Mutating a minibinder against a DUF302 protein

The target is a DUF302 domain-containing protein from Bacillota, possibly just one domain of it.

Target sequence: MFDYTVSTSKDFETAVADLENALKERKFGVLWKLDMKEKLAEKGVDFAGQFKILEVCNPQKAKQALESNIKVGYFLPCKVVVYVEDGQTKMGTVRPSNMMNMIEGGVPENLAAEVDEILTGALNAAK

Starting binder sequence: MDEQYARLLAAREAFEANPTEGSRKELIRQMLEAGKIAAAAYERRRELEESGEYDPAAKKEFDDVMFEFTVRFGYALGAYMRVMDRLAQ

Predicted starting complex, target first:
Amino acid sequence: MFDYTVSTSKDFETAVADLENALKERKFGVLWKLDMKEKLAEKGVDFAGQFKILEVCNPQKAKQALESNIKVGYFLPCKVVVYVEDGQTKMGTVRPSNMMNMIEGGVPENLAAEVDEILTGALNAAK
Amino acid sequence: MDEQYARLLAAREAFEANPTEGSRKELIRQMLEAGKIAAAAYERRRELEESGEYDPAAKKEFDDVMFEFTVRFGYALGAYMRVMDRLAQ
């Protein structure tokens, strides 16, 4: 599967807050956030949905990935999303291993699996 | 018209229309070029933060660049994933 997506009974704002905390506990700092409704409204576009993007970075894992293949730096930082679909809050990511493997050479399989597990662990903890 | 975005859009459309190793590599190459724009934006933000010049106007400029990148990269990534999933069937 290219993505890892979980559902939660939490409301949207609670899910975002808990995901941010779960990421922080796993050394993923949040470098940038986007609230899609707010941003589209700024541009004159009405968006009824709820969708938030977090760009996140675990510095030690980023260092290891860049040392193995410097070009993966242009696909970093990792991106996680929280959204509501059919009344259900969902949280997900494109698996970092799939992103990095798009680049010729990729990264070592054990590093890719480790990053995937840390990020999916944060999603599972926050659901 | 943004020349990088035009090249990214063309690479995406070519890969969707005719998925070959050549069109796949070209799409990835243009996604890397888009990634350089985002990387440069983060570097500029870091520089302004260090000099104490990251004010609300600089933040808005950064957020606008990152939004445009996110939309463009997301479209390309979505097309890539859709084609690759189809080919794996």

All structures and changes in binding described here are a computer model's predictions, not experimental observations.

The first mutant combines R12M, G35A and D85E, and is predicted to be unfavorable for binding. Position 12, in the binder's first helix, has no stable contact with the target as either residue, and position 85, in the third helix, only grazes the target's F2. In the second helix, G35 lies just within reach of the target's Y74, and alanine rests against that ring. Meanwhile the binder's M31 loses the target's F75. The added methyl group may disturb the local fit, but this mutant cannot separate the mutations. The starting design remains the incumbent, our best design so far.

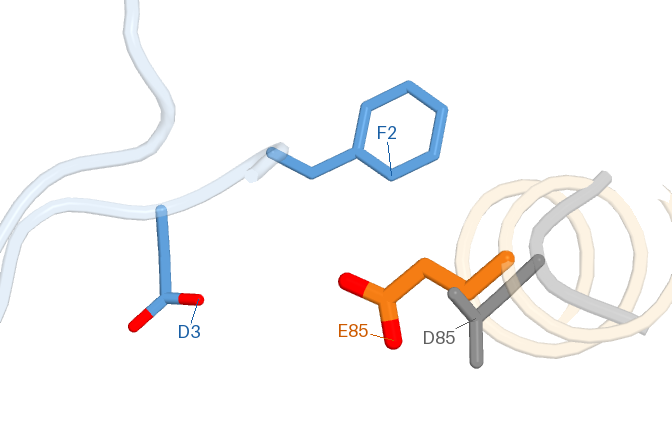
D85E near the target's F2 and D3, with the old side chain in gray, the new one in orange and target residues in blue. Only one of the repeated predictions is pictured each time, with dashes for its possible hydrogen bonds; a bond that most other predictions lack is treated as absent in the text.

Once Q4E, E13D and D85E are adopted, the binder is predicted to hold the target more tightly. Positions 4 and 13, both in the first helix, make no lasting contact before or after, and position 85 gives up its faint touch on the target's F2. The contacts do not explain the gain. All three mutations carry forward in the new incumbent.

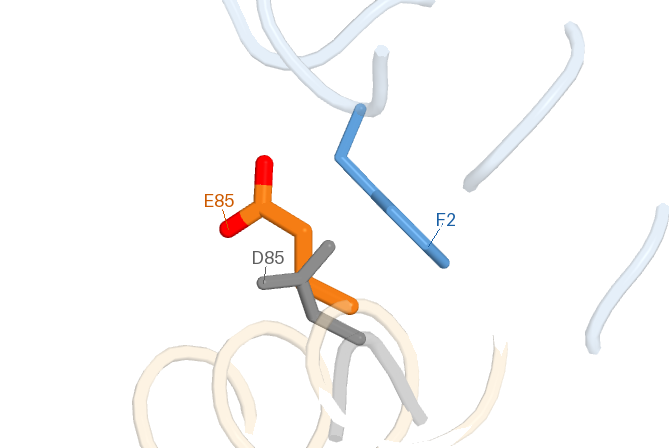
D85E, shown with the target's F2.

When L32Y, Y42K and F67L are introduced into the incumbent, predicted binding declines sharply. The model finds no reliable placement for the binder, so we can reason only from the old contacts. In the second helix, L32 nestles against the target's Y74, F75 and I103, while Y42 lies against its L31 and P77 and hydrogen-bonds to its E55. In the third helix, F67 meets the target's L34, K39 and K43. Tyrosine may be too bulky at 32, and the other mutations each remove an aromatic ring. Any of these could be responsible, and none is kept.

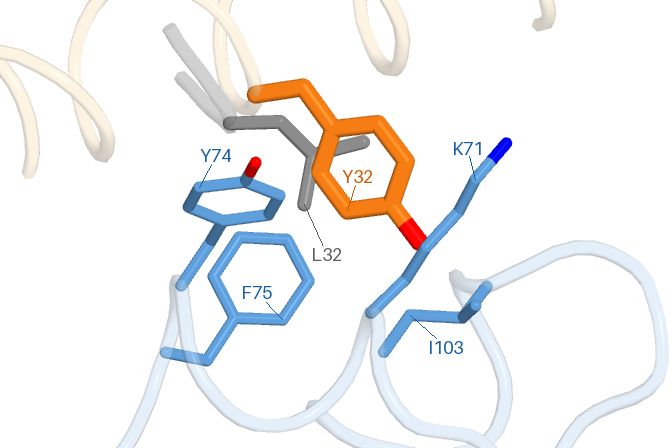
L32Y beside the target's K71, Y74, F75 and I103.

The combination of K60R, F62D and L77V is computed to be strongly unfavorable. Again the docking is uncertain. All three sites are in the third helix, where K60 has no stable partner, F62 leans on the target's W32, and L77 meets its M99 and M102. Aspartate puts a charge where a ring lay against tryptophan, and valine has less reach than leucine and suits a helix less well. Both are plausible costs, and the incumbent stays.

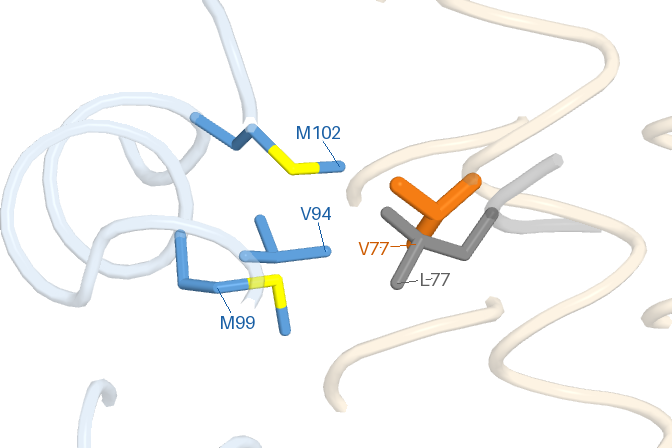
L77V laid onto the earlier design's pose, with the target's V94, M99 and M102.

With F62I, D64N and Y80E in place, the binder is expected to bind far more loosely. No trustworthy complex emerges. In the incumbent, D64 on the third helix forms salt bridges with the target's K39 and K43, although it also sits near the like-charged E42. Neutral asparagine cannot keep that ionic pairing. Isoleucine at 62 removes the flat face offered to the target's W32, and glutamate at 80 replaces a ring that rests on the target's F2 and M102. We cannot apportion the loss, and the mutant is dropped.

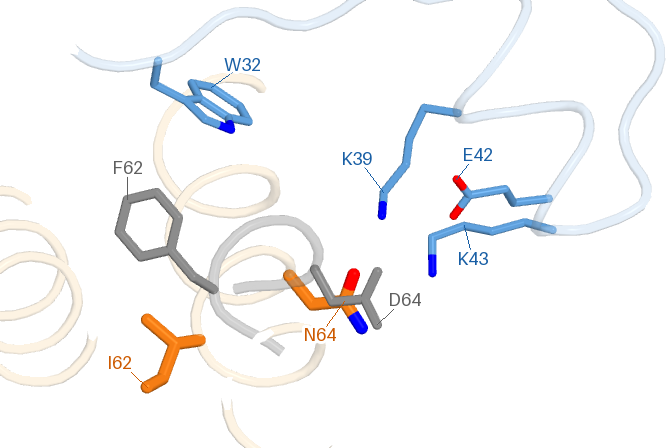
D64N and F62I laid onto the earlier design's pose, with the target's W32, K39, E42 and K43.

When Y42V alone enters the incumbent, predicted binding falls steeply. The binder no longer has a dependable position on the target, and this time a single mutation is responsible. Tyrosine does two jobs here: its ring covers the target's L31 and P77, and it donates a hydrogen bond to the target's E55. Valine is short and has no polar group, so it probably does neither well. The earlier mutant containing Y42K is consistent with a need for tyrosine. Y42 stays.

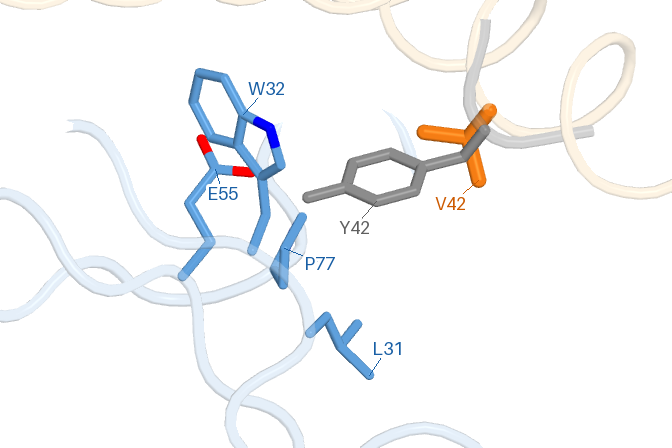
Y42V among the target's L31, W32, E55 and P77.

Together, D63E, F67L, L77R and Y80R are predicted to be highly unfavorable. The model cannot settle on a binding arrangement. The binder's D63 hydrogen-bonds to the target's W32, and an extra methylene could displace the carboxylate. F67L again removes the ring beside the target's L34, K39 and K43. The arginines put charges where the binder met the target's nonpolar F2, M99 and M102. Each is a reasonable suspect, but none is tested alone, and the incumbent is unchanged.

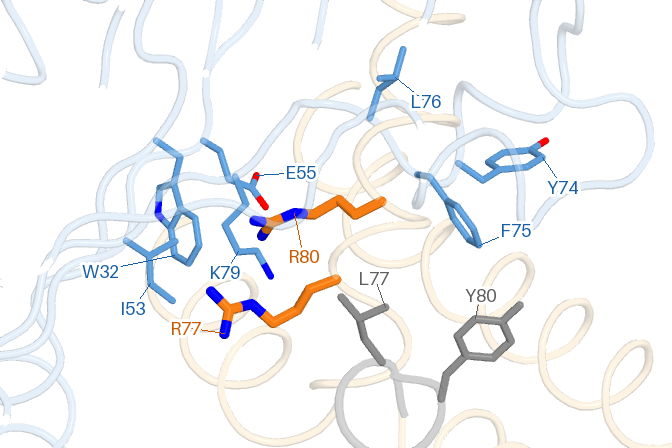
L77R and Y80R laid onto the earlier design's pose, with the target's W32, I53, E55, Y74, F75, L76 and K79.

Once the binder takes on I28V, E43A, E49K and D55T, it is modelled as binding more tightly. Only position 28, in the second helix, touches the target consistently, and valine keeps the contact that isoleucine made with the target's M102. Positions 43 and 49 in the same helix, and 55 in the following loop, have no stable partners either way. Removing three acidic side chains and adding a lysine shifts the binder's charge, which might matter, but the contacts offer no explanation. All four mutations pass into the new incumbent.

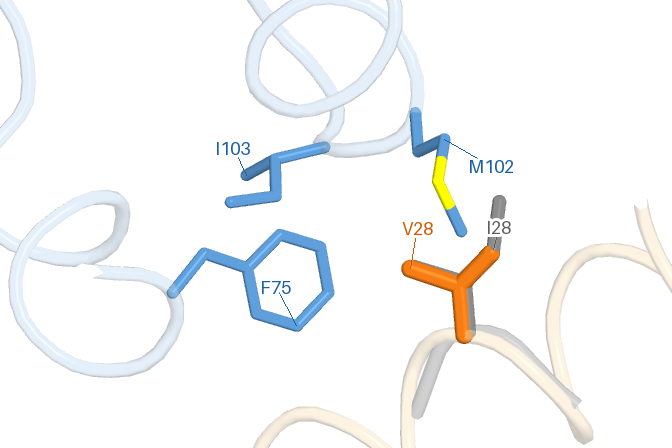
I28V beside the target's F75, M102 and I103.

When R45M is introduced, computed binding declines. R45, in the second helix, hydrogen-bonds to the backbone of the target's L31. Methionine has no side-chain donor and finds no lasting contact. The binder's R24 gains a hydrogen bond to the backbone of the target's M102, but this apparently does not compensate. We infer that the bond from position 45 is useful, and R45 is retained.

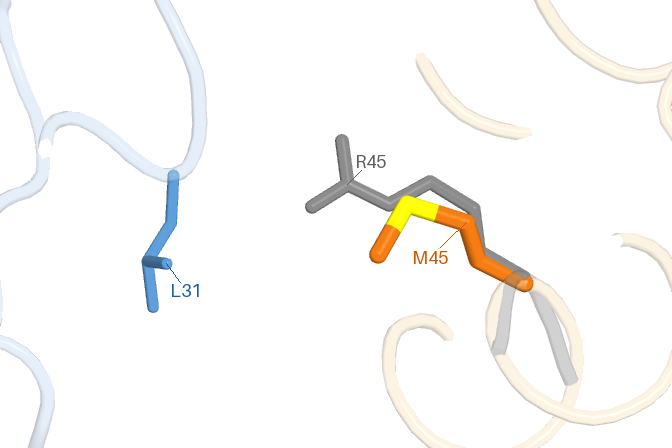
R45M, shown with the target's L31.

The mutation M66F is predicted to be very unfavorable. M66, in the third helix, lies against the target's W32. Phenylalanine keeps that contact and also reaches the target's E55, the hydrogen-bond partner of the binder's Y42. A rigid ring may crowd this acidic group where flexible methionine fits. An added contact is therefore not necessarily an improvement, and the incumbent keeps M66.

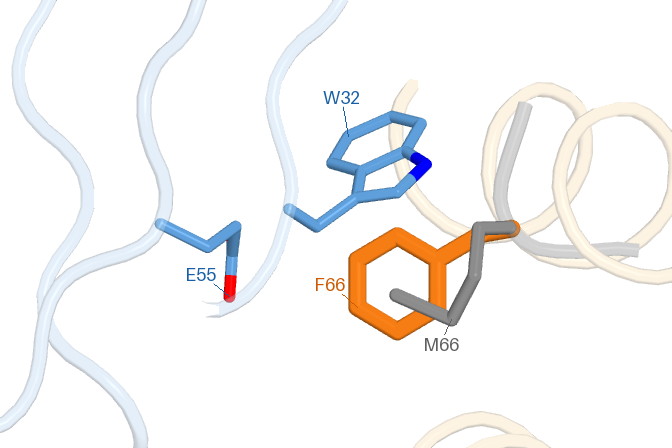
M66F beside the target's W32 and E55.

With R12K, A34F, R44K and K59R adopted, the binder is expected to bind about as before. These sites are spread over all three helices, and none engages the target stably with either side chain. Three of the mutations simply exchange one positive residue for another. The incumbent stays.

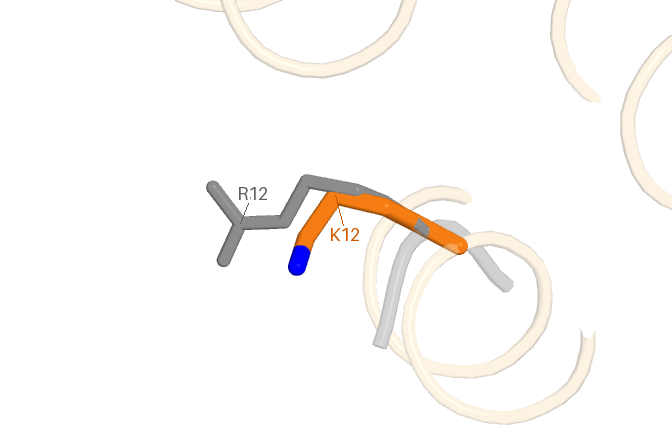
R12K, with no target residue close enough to be drawn.

When A34F is introduced by itself, predicted binding holds roughly steady. Neither alanine nor phenylalanine at this second-helix site makes a lasting contact. Elsewhere the binder's F67 picks up the target's L40, without evident benefit. A large hydrophobic group seems to offer little where it does not meet the target, and it is not carried forward.

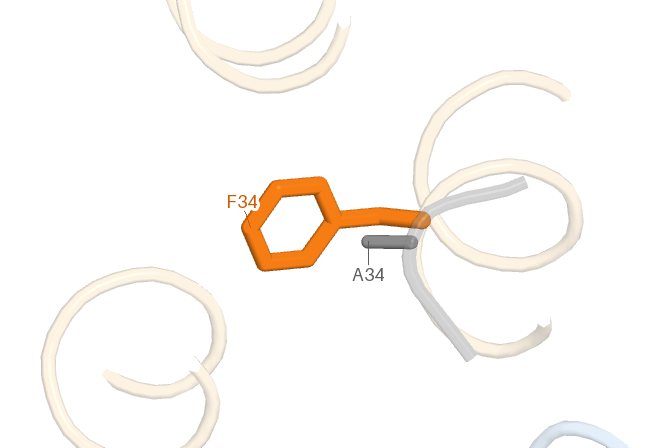
A34F, which has no target residue near enough to show.

On its own, G35A is computed to be unfavorable. As in the first mutant, alanine turns a glancing touch on the target's Y74 into a firmer contact, but here the binder's A39, one helical turn away, loses its own contact with Y74. Alanine usually stabilizes a helix better than glycine does, yet both mutants containing it fare worse. Glycine probably leaves room for the tyrosine to settle against the helix, and G35 is kept.

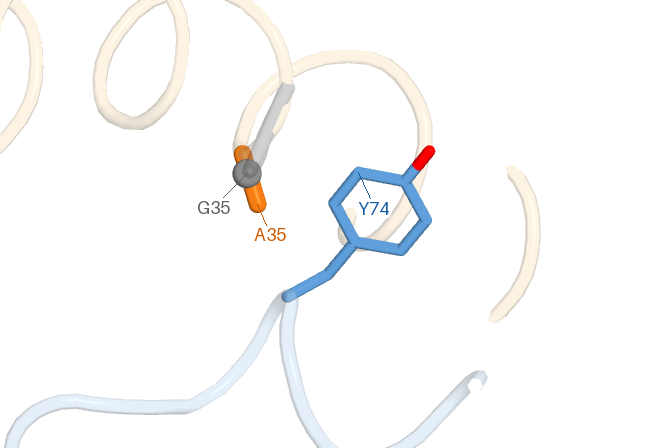
G35A next to the target's Y74.

Once E68N is adopted, the binder is predicted to hold the target much as before. This third-helix position neighbors the interface residue F67, but neither glutamate nor asparagine has a stable partner on the target. Its charge appears to matter little, and the incumbent is unchanged.

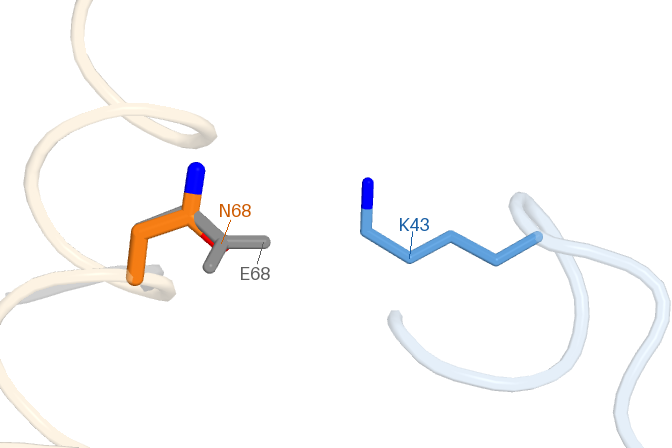
E68N, shown with the target's K43.

When R24K, R45D, F62M and Y80W are introduced together, modelled binding drops severely. The binder's placement becomes unreliable. R24, in the second helix, only brushes the target's M102. Aspartate at 45 cannot donate the hydrogen bond to the backbone of the target's L31, methionine at 62 removes a ring from the target's W32, and tryptophan at 80 may be too large beside the target's F2 and M102. The R45M result makes position 45 a likely contributor, though the others cannot be excluded. The mutant is set aside.

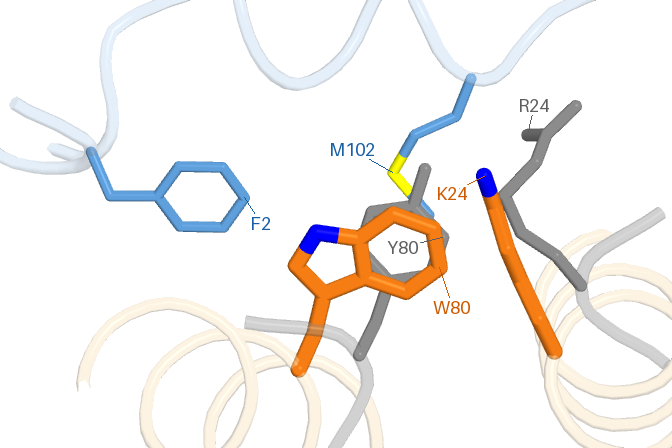
Y80W and R24K, with the target's F2 and M102.

The mutation A38S is predicted to be favorable. Alanine at this second-helix site has no stable contact, whereas serine just reaches the target's L76. The small hydroxyl group may improve the local fit, but no hydrogen bond to the target appears, and so light a touch hardly explains the gain. This mutant becomes the incumbent.

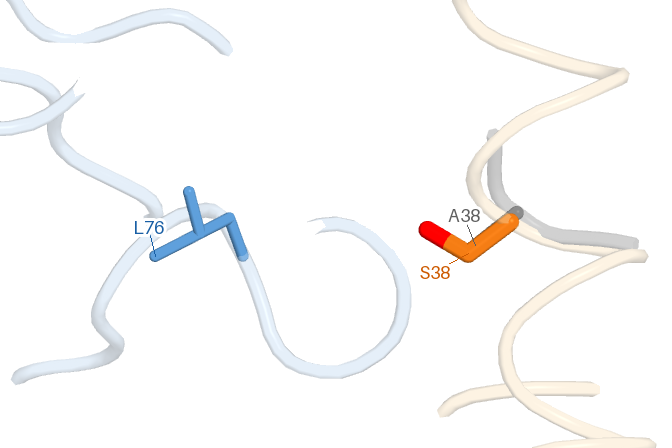
A38S near the target's L76.

That incumbent is the best design overall. It carries Q4E, E13D, I28V, A38S, E43A, E49K, D55T and D85E, and is predicted to bind far better than the starting design, with a confidently modelled interface.

Final binder sequence: MDEEYARLLAARDAFEANPTEGSRKELVRQMLEAGKISAAAYARRRELKESGEYTPAAKKEFDDVMFEFTVRFGYALGAYMRVMERLAQ

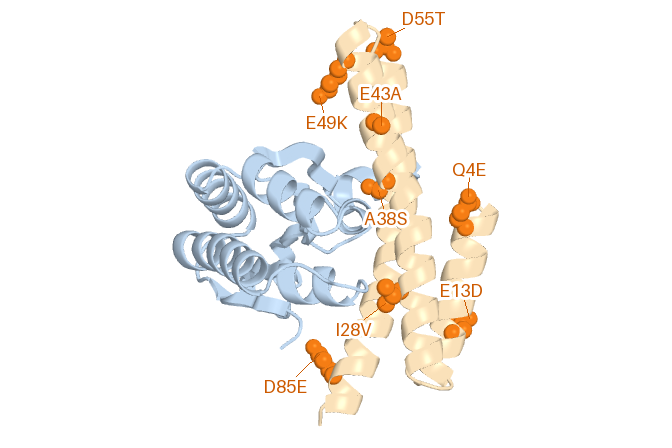
The final complex, with the target in pale blue, the binder in pale orange and the side chains that differ from the start as orange spheres.

The predictions favor a binder that presents a largely hydrophobic face from its second and third helices. Single mutations give the clearest guidance: keep tyrosine at 42 for the target's L31, P77 and E55, arginine at 45 for the backbone of its L31, flexible methionine at 66 against its W32, and glycine at 35 beside its Y74. Serine is preferred to alanine at 38.

The rest is supported by modelled contacts and, at some sites, by combined mutations, so it is less certain. The binder's V28, M31, L32, A39, F73, L77, Y80 and M81 supply nonpolar surface for the target's F2, Y74, F75, V94, M99, M102 and I103. Its F62, D63 and T70 surround the target's W32, and its F67 covers the target's L34, K39 and K43. In the final design, the binder's D64 pairs with the target's K39, and its K60 with the target's E42. The predictions argue against shrinking Y42, adding bulk at 35 or 66, or losing the donor at 45, and more tentatively against replacing the interface rings or putting charges on the hydrophobic face. They favor preserving this core while varying the positions around it.